Engineering an antibody Fv against a pyrin domain-containing protein

The starting design is an antibody Fv that sits across two neighbouring patches of a pyrin domain-containing protein from Cyprinoidei. Its light chain lies along the target's first helix, while its heavy chain covers a loop and the helices flanking it. All structures and binding changes here come from a computational model of the interface, not from measurement.

Target sequence: MMASVKKLLVDSLKELVEADLKDFQWHLVNLYHKRISKSELEKADRLDTVDMMVKCFGPEEAVKVMVDILRKMNQNDLAEQLENEHKQAQTEGNMKTSVSVGGKLNIRK

Starting design: VH: QITLKESGPTLVKPTQTLTLTCTVSGFSLTDYHVNWIRQPPGKALEWLGVIEYNGGTAYNAAFMSRLTITKDNSKNQVVLTMNNMDPVDTATYYCARRGRGDIEGTLDYWGQGTLVTVSS VL: DIQMTQSPSSLSASVGDRVTITCKASQDISDLLAWYQQKPGKAPKLLIYDAKNLNTGVPDRFSGSGYGTDFTFTISSLQPEDIATYFCQQYLLLPLTFGQGTKLEIK

Folding the sequences together gives this model.
């Protein structure tokens, strides 16, 4: 759950060159300044950035935020890949829960 | 040259508080996280906690109730305080820097370690 | 917590032999795995980062591979100075966790 979300977020940021990472961080602060300040990301690397996003938004919202920012940066292939991988992870989790409810378990949101 | 060096007592009695100091050189504590790790004799390394470049901390839940990490950026010192020591806490204690750039997330430089024995 | 299971715990080999050590993570850690060398009485030294990349100054007889949960560390031709304990470490999640180590001896 937490590990798989963090893995997806880290993998996405590892596809960005340094200049694009800085652009991502700028959008993150500019769009979400009530949650993340410029000083908190001033010296942040990719792992620091992901940890801050998960801390501030929680794992599920952090994915949506990253997808949104990547699209604003015209990183549309990467945004689509992240969104699809996240939907797949949720579908497998929901299917696992749903197979148990379809056979014996409840679906949770 | 980047160095980290642990210093403090090598013998501590049960129930006492351990204080270890990591003195760093060749980099700024405002740029790098510093971790504390220990290794009990014959066992795997255990991560204790980290103090981040910005002063934030995180601790291993197994030690959280008795562990404090602080730093003084101007003195190039990171301090580990661990309360209520027990013989099972006998270990070699290391401080280590978290790497940046290509090696980000790794522990790229370690101190030599200091053996702390907890015994009556 | 992510458990790191390393094997073998000890290994004896001759100079010139190919040596292989494995590390398994209890969860998918992508390629966020490092390998360290620790000689007796010395600080650990970072050899390999992101599963496969050699750190600066590390001889090319050392290599690593893997992604996800299964990782391999290899010394292509063992040298006398390679006597050490080797361990893996994941850095995806806190707490950072380590393999128990492999003590390598020359026979």
């Amino acid at each position: 759950m937490m590990a798989s979300v963090k893995k997806l977020l880290v993998d996405s940021l590892k596809e960005l060159v340094e200049a694009d990472l800085k652009d991502f961080q700028w959008h993150l602060v500019n769009l979400y300044h009530k949650r993340i300040s410029k000083s908190e990301l001033e010296k942040a690397d990719r792992l620091d950035t992901v940890d801050m996003m998960v801390k501030c938004f929680g794992p599920e919202e952090a994915v949506k935020v990253m997808v949104d920012i990547l699209r604003k940066m015209n990183q549309n292939d990467l945004a689509e890949q992240l969104e699809n991988e996240h939907k797949q992870a949720q579908t497998e989790g929901n299917m696992k829960t749903s197979v148990s409810v379809g056979g014996k378990l409840n679906i949770r949101k | 040259q980047i160095t980290l060096k642990e210093s403090g007592p090598t013998l501590v009695k049960p129930t006492q508080t351990l204080t270890l100091t990591c003195t760093v050189s060749g980099f700024s504590l405002t740029d790098y996280h510093v971790n504390w790790i220990r290794q009990p004799p014959g066992k795997a390394l255990e991560w204790l906690g980290v103090i981040e470049y910005n002063g934030g901390t995180a601790y291993n839940a197994a030690f959280m109730s008795r562990l404090t990490i602080t730093k003084d950026n101007s003195k190039n010192q990171v301090v580990l305080t661990m309360n209520n020591m027990d013989p099972v806490d006998t270990a070699t204690y290391y401080c280590a820097r978290r790497g940046r750039g290509d090696i980000e997330g790794t522990l790229d430089y370690w101190g030599q370690g200091t053996l702390v024995t907890v015994s009556s | 917590d992510i458990q790191m299971t390393q094997s073998p715990s000890s290994l004896s080999a001759s100079v010139g032999d190919r040596v292989t050590i494995t590390c398994k993570a209890s969860q998918d850690i992508s390629d966020l795995l490092a390998w360290y060398q620790q000689k007796p009485g010395k600080a650990p030294k970072l050899l390999i980062y992101d599963a496969k990349n050699l750190n600066t100054g590390v001889p090319d007889r050392f290599s690593g591979s893997g992604y996800g949960t299964d990782f391999t560390f290899t010394i292509s031709s063992l040298q006398p100075e390679d006597i050490a304990t080797y361990f893996c470490q994941q850095y995806l999640l806190l707490p950072l966790t380590f393999g128990q180590g492999t003590k390598l001896e020359i026979k």

Numbering is sequential along each chain. Antibody residues are marked heavy or light, and unmarked residues belong to the target. Heavy R98 and heavy R100 form salt bridges with D45 and D48, and heavy D31 pairs with K43. Light D31 and light D50 pair with K14, while light L92 rests against A3, K6 and K7. Each variant is compared with its parent, the best design so far.

The first variant changes heavy H to Q at position 33 and E to D at 104, and light L to F at 92 and L to Y at 94. Predicted affinity decreases sharply. In the parent, heavy H33 hydrogen-bonds to D48, and heavy E104 to the backbone of R46 and L47. The variant cannot be placed reliably, and no single change can be blamed.

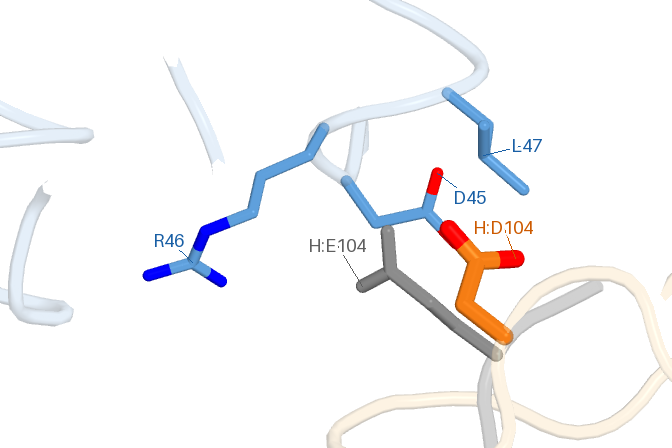
Heavy E to D at 104 is laid onto the parent's pose near D45, R46 and L47, with the old side chain gray, the new orange and the target blue. Here and below, any dashes link polar atoms that lie close in one sampled model; the text follows the consensus of the predictions, so the two can differ.

Changing heavy H to Y at position 33 is predicted to weaken binding greatly. No dependable pose emerges. The larger ring may not fit where histidine bonds to D48.

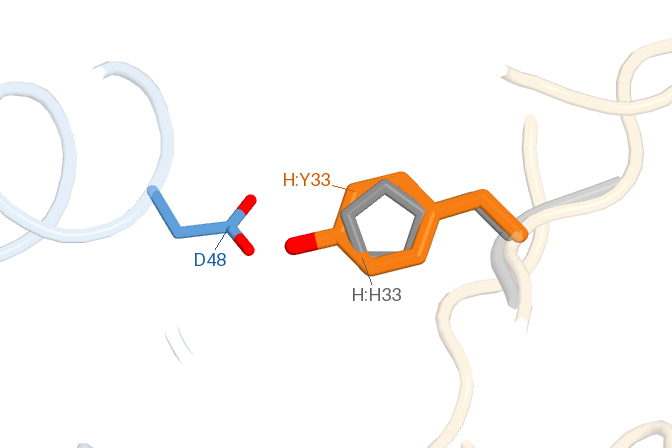
Heavy H to Y at 33 is overlaid on the parent's pose beside D48.

The next variant combines heavy R to N at position 100, E to D at 104 and L to F at 107 with light N to K at 53. By the model, it is far less likely to bind. Its placement is uncertain, but neutral asparagine cannot reproduce the arginine's salt bridges to D45 and D48, a plausible part of the loss.

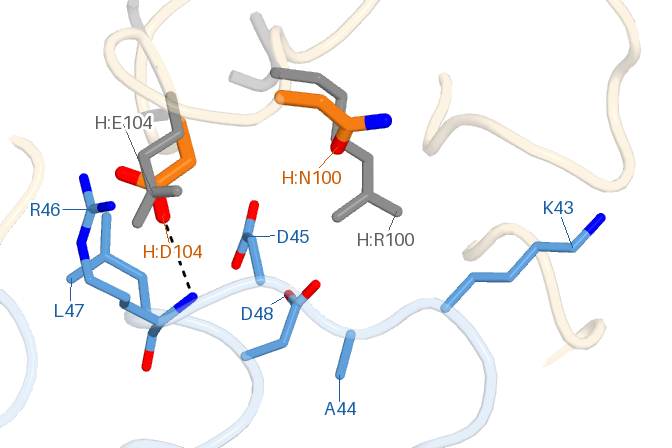
Heavy E to D at 104 and R to N at 100 appear with K43 through D48.

With light L to F at position 92 alone, predicted affinity decreases. Phenylalanine keeps leucine's contacts with A3, K6 and K7, but elsewhere heavy R100 loses its bridge to D48, heavy E104 its bond to L47, and light L93 its contact with A3. The extra bulk may nudge the wider interface out of register.

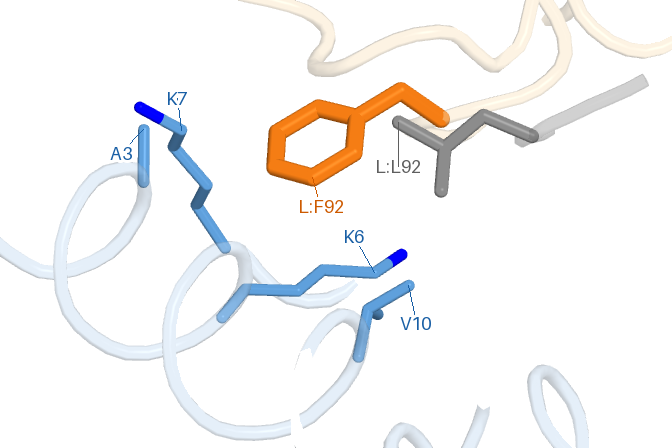
Light L to F at 92 is shown among A3, K6, K7 and V10.

Light S to R at position 30 is predicted to weaken binding severely. Serine fits against K7 and hydrogen-bonds to D11, whereas the variant has no trustworthy pose. Arginine could in principle pair with D11, but is probably too long or too positive beside K7.

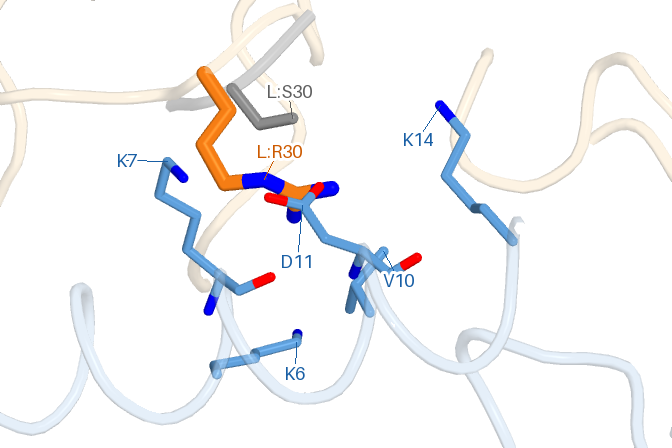
Light S to R at 30 is overlaid on the parent's pose near K7, D11 and K14.

Heavy E to R at position 104 comes with light S to A at 30, D to R at 50 and Y to M at 91. Predicted affinity falls steeply. The model finds no convincing arrangement. One possible contributor is light position 50, where a positive charge replaces the partner of K14.

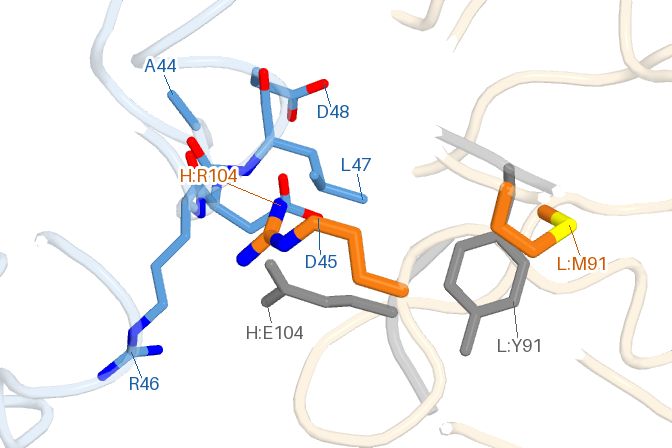
Heavy E to R at 104 and light Y to M at 91 are laid onto the parent's pose near A44 through D48.

Together, heavy I to P at position 103 and light L to Y at 94 are predicted to strengthen binding. Neither original residue holds a steady contact, but the tyrosine reaches L105. Proline makes no lasting contact and may instead stiffen its loop. Light D28 gains a salt bridge to K7 and light L32 meets V10, although heavy R100 loses its bridge to D45. Both changes enter the new parent, their separate effects unknown.

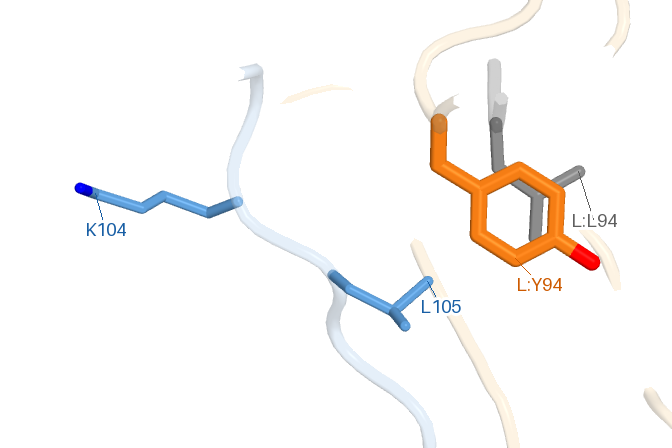
Light L to Y at 94 is shown with K104 and L105.

Heavy T to E at position 57, A to L at 58 and R to N at 98, with light L to W at 93, make binding much less likely in the model. The tryptophan adds contact with M2, but heavy position 57 loses its backbone bond to R108. Heavy N98 also gives up the arginine's bridges to D45 and D48 and its packing against L47, which may be the larger cost.

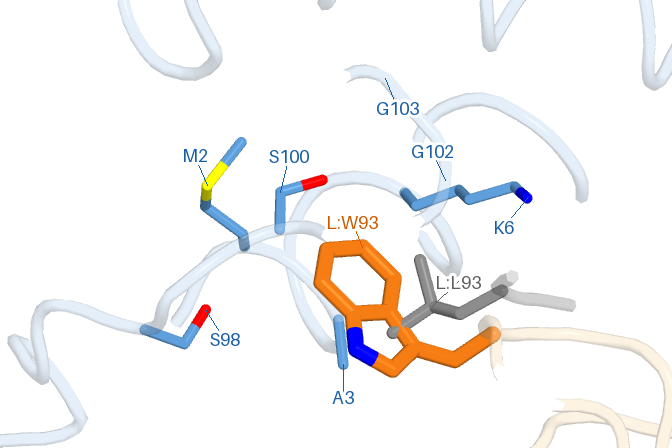
Light L to W at 93 is shown near M2, A3 and K6.

Changing heavy E to W at position 52 increases predicted affinity. Glutamate has no stable partner, whereas tryptophan lies against D48, D51 and M52. The change probably helps both by covering surface and by removing a negative charge near two aspartates. Light Y91 also replaces heavy R98 against L47. This variant becomes the parent.

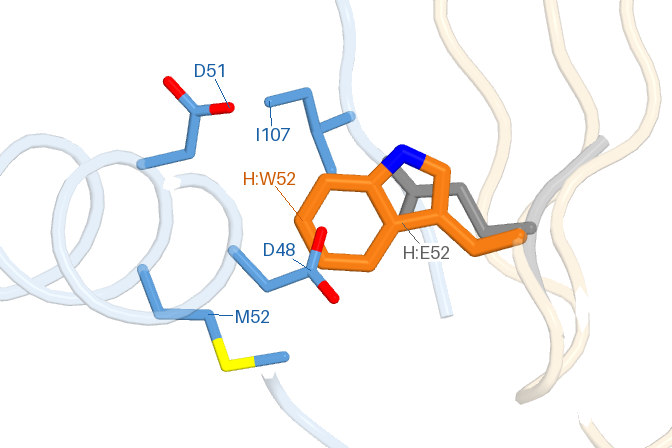
Heavy E to W at 52 appears with D48, D51, M52 and I107.

The next variant changes heavy N to L at position 54, E to D at 104 and G to S at 105, and light D to S at 31. It is more likely to bind, by the model. Heavy L54 packs against E40, which asparagine only grazes. Heavy D104 exchanges contacts with R46 for packing on L47, while heavy S105 has no steady contact. Light S31 holds K14 by a hydrogen bond in place of a salt bridge. The pose shifts, bringing heavy W52 onto L105, heavy T57 to the N106 backbone and heavy M64 onto G102. The gain may lie in this overall fit, and all four changes carry forward.

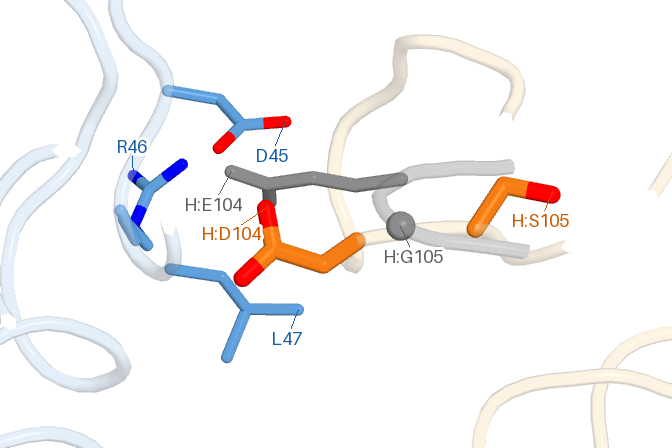
Heavy E to D at 104 and G to S at 105 are shown beside D45, R46 and L47.

Heavy L to V at position 54, with light S to A at 30, L to I at 32 and L to Y at 93, lowers predicted affinity. Light I32 gains L47 and light Y93 gains A3, but the shorter valine scarcely reaches E40, and alanine lacks the hydroxyl that bonds to D11. In the shifted pose, heavy W52 also leaves L105 and I107. These losses apparently outweigh the gains.

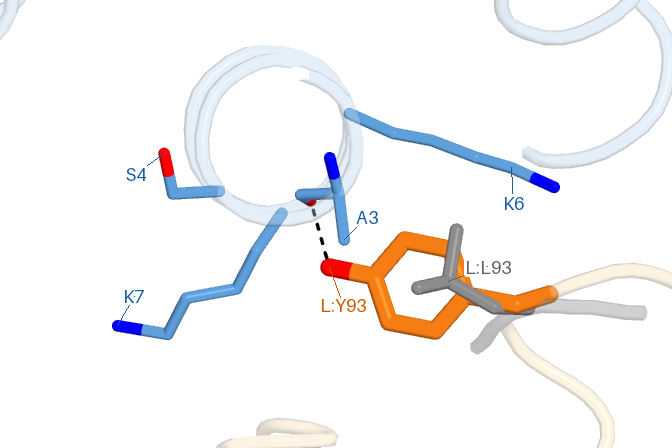
Light L to Y at 93 appears with A3, S4, K6 and K7.

Heavy W to K at position 52, P to I at 103 and D to A at 104 accompany light Y to L at 94. The set is predicted to weaken binding greatly. Heavy I103 meets K14 and R46 as the pose moves, but the other three positions lose their contacts. Removing tryptophan's broad footprint is a likely cause, and lysine finds no steady pairing with D48 or D51 despite its opposite charge.

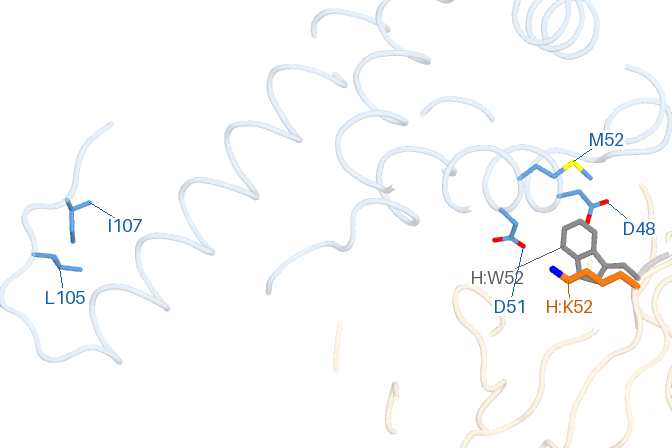
Heavy W to K at 52 is shown with D48, D51, M52, L105 and I107.

Another variant changes heavy G to E at position 56, R to Y at 98, D to L at 102 and D to E at 104. Predicted affinity drops sharply. No reliable pose remains to explain why. However, the changes remove the charges through which heavy R98 pairs with D45 and D48 and heavy D102 with R46, and add bulk where glycine skims N106 through R108.

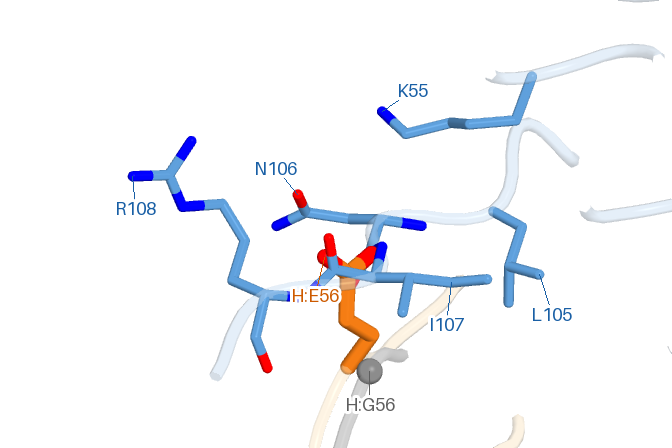
Heavy G to E at 56 is overlaid on the parent's pose near L105 through R108.

Heavy P to Q at position 103 makes the design far less likely to bind, by the model. The variant's placement is unresolved, and proline only brushes K14, so contacts do not explain the result. Loop shape may matter, although the starting design docks with isoleucine here.

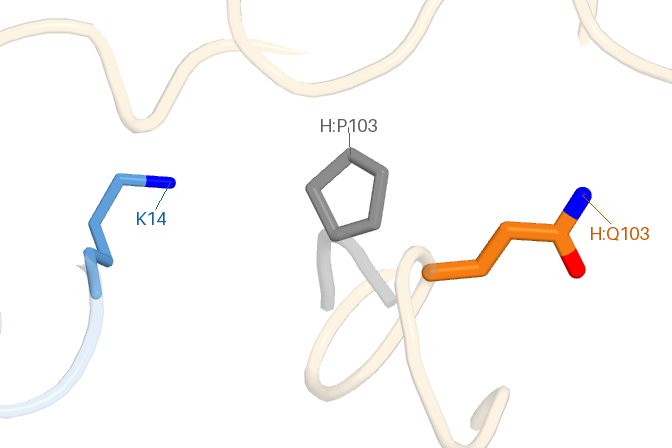
Heavy P to Q at 103 is laid onto the parent's pose beside K14.

With light S to K at position 30 and S to E at 31, predicted affinity decreases greatly. The serines hydrogen-bond to D11 and K14 respectively, and the replacements offer complementary charges, yet the model cannot settle on a pose. As with arginine at light position 30, long side chains may lack room against this helix.

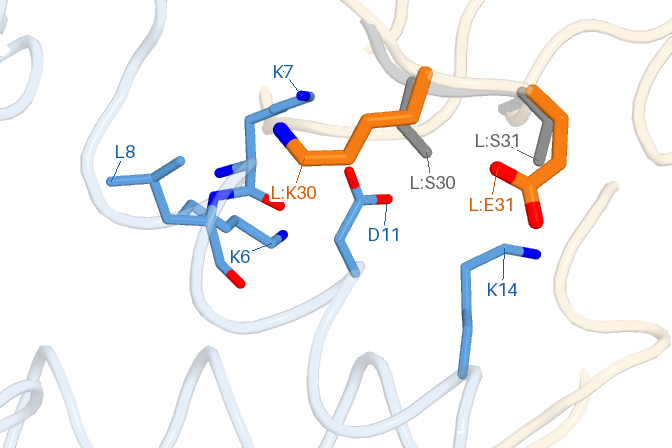
Light S to K at 30 and S to E at 31 are overlaid on the parent's pose near K7, D11 and K14.

Heavy L to N at position 54 and P to I at 103, with light L to F at 92 and Y to L at 94, are predicted to weaken binding severely. Heavy N54 loses E40, light F92 loses V10, and light L94 trades S100 and G103 for L105. The pose shifts and heavy W52 leaves D48, D51 and M52, suggesting that even an unchanged anchor depends on the surrounding loops.

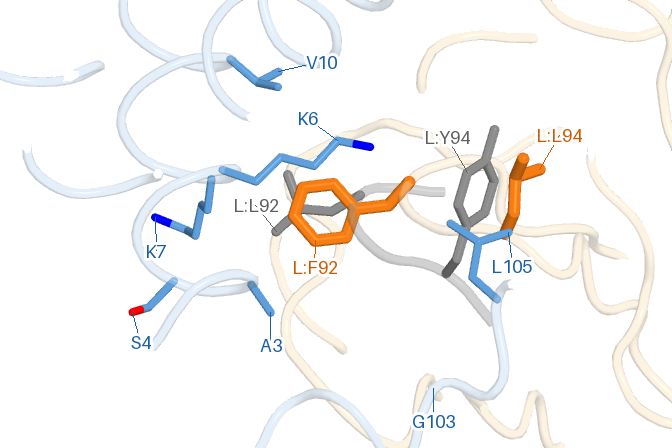
Light L to F at 92 and Y to L at 94 appear near K6, K7, V10, G103 and L105.

Changing heavy Y to R at position 59 leaves predicted affinity about the same. Tyrosine grazes G102 and G103, and arginine merely grazes K104. Heavy Y53 loses its bond to A44 and heavy M64 its contact with G102, with little net effect. The position appears peripheral, and the parent is retained.

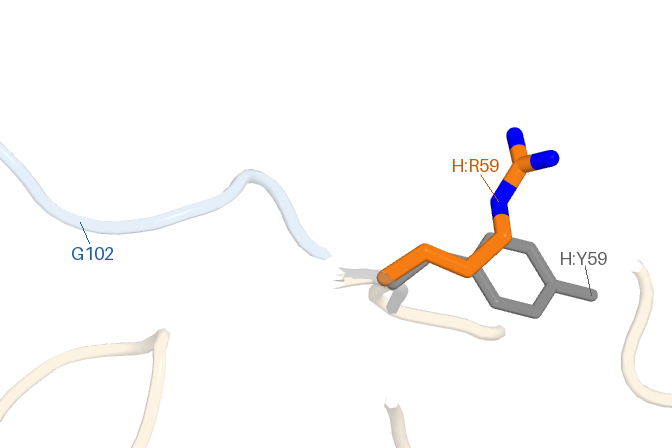
Heavy Y to R at 59 is shown beside G102.

The best design carries heavy E to W at position 52, N to L at 54, I to P at 103, E to D at 104 and G to S at 105, with light D to S at 31 and L to Y at 94. Its interface is modelled with confidence, and it is predicted to bind far more strongly than the starting design.

Final design: VH: QITLKESGPTLVKPTQTLTLTCTVSGFSLTDYHVNWIRQPPGKALEWLGVIWYLGGTAYNAAFMSRLTITKDNSKNQVVLTMNNMDPVDTATYYCARRGRGDPDSTLDYWGQGTLVTVSS VL: DIQMTQSPSSLSASVGDRVTITCKASQDISSLLAWYQQKPGKAPKLLIYDAKNLNTGVPDRFSGSGYGTDFTFTISSLQPEDIATYFCQQYLLYPLTFGQGTKLEIK

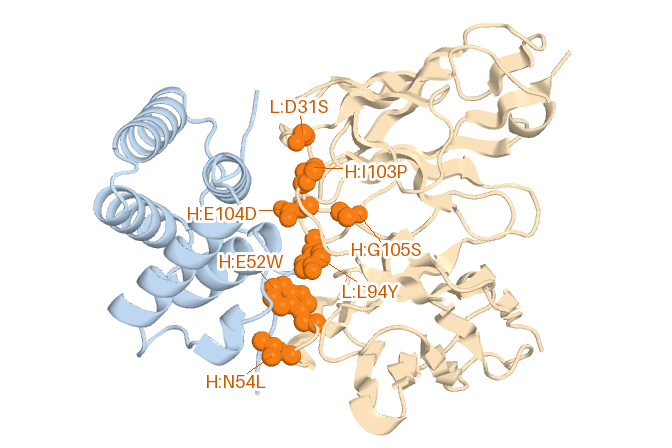
The final complex shows the target in pale blue and the antibody in pale orange, with changed side chains as orange spheres.

The predictions favor a binder that meets D45 and D48 with arginines at heavy 98 and 100, supported by histidine at heavy 33. They favor tryptophan at heavy 52, spanning D48, D51, M52, L105 and I107. Acidic residues at heavy 31 and 102 and light 28 and 50 answer K43, R46, K7 and K14 respectively. Along the first helix, the preferred design uses small hydrogen-bonding residues at light 30 and 31 and leucine at light 92. Heavy L54, heavy D104 and light Y94 add packing, though their support comes only from combined changes. The model argues against larger rings at heavy 33 or light 92, long positive side chains at light 30, glutamine in place of proline at heavy 103, and combinations that strip the arginines from the target's acidic patch.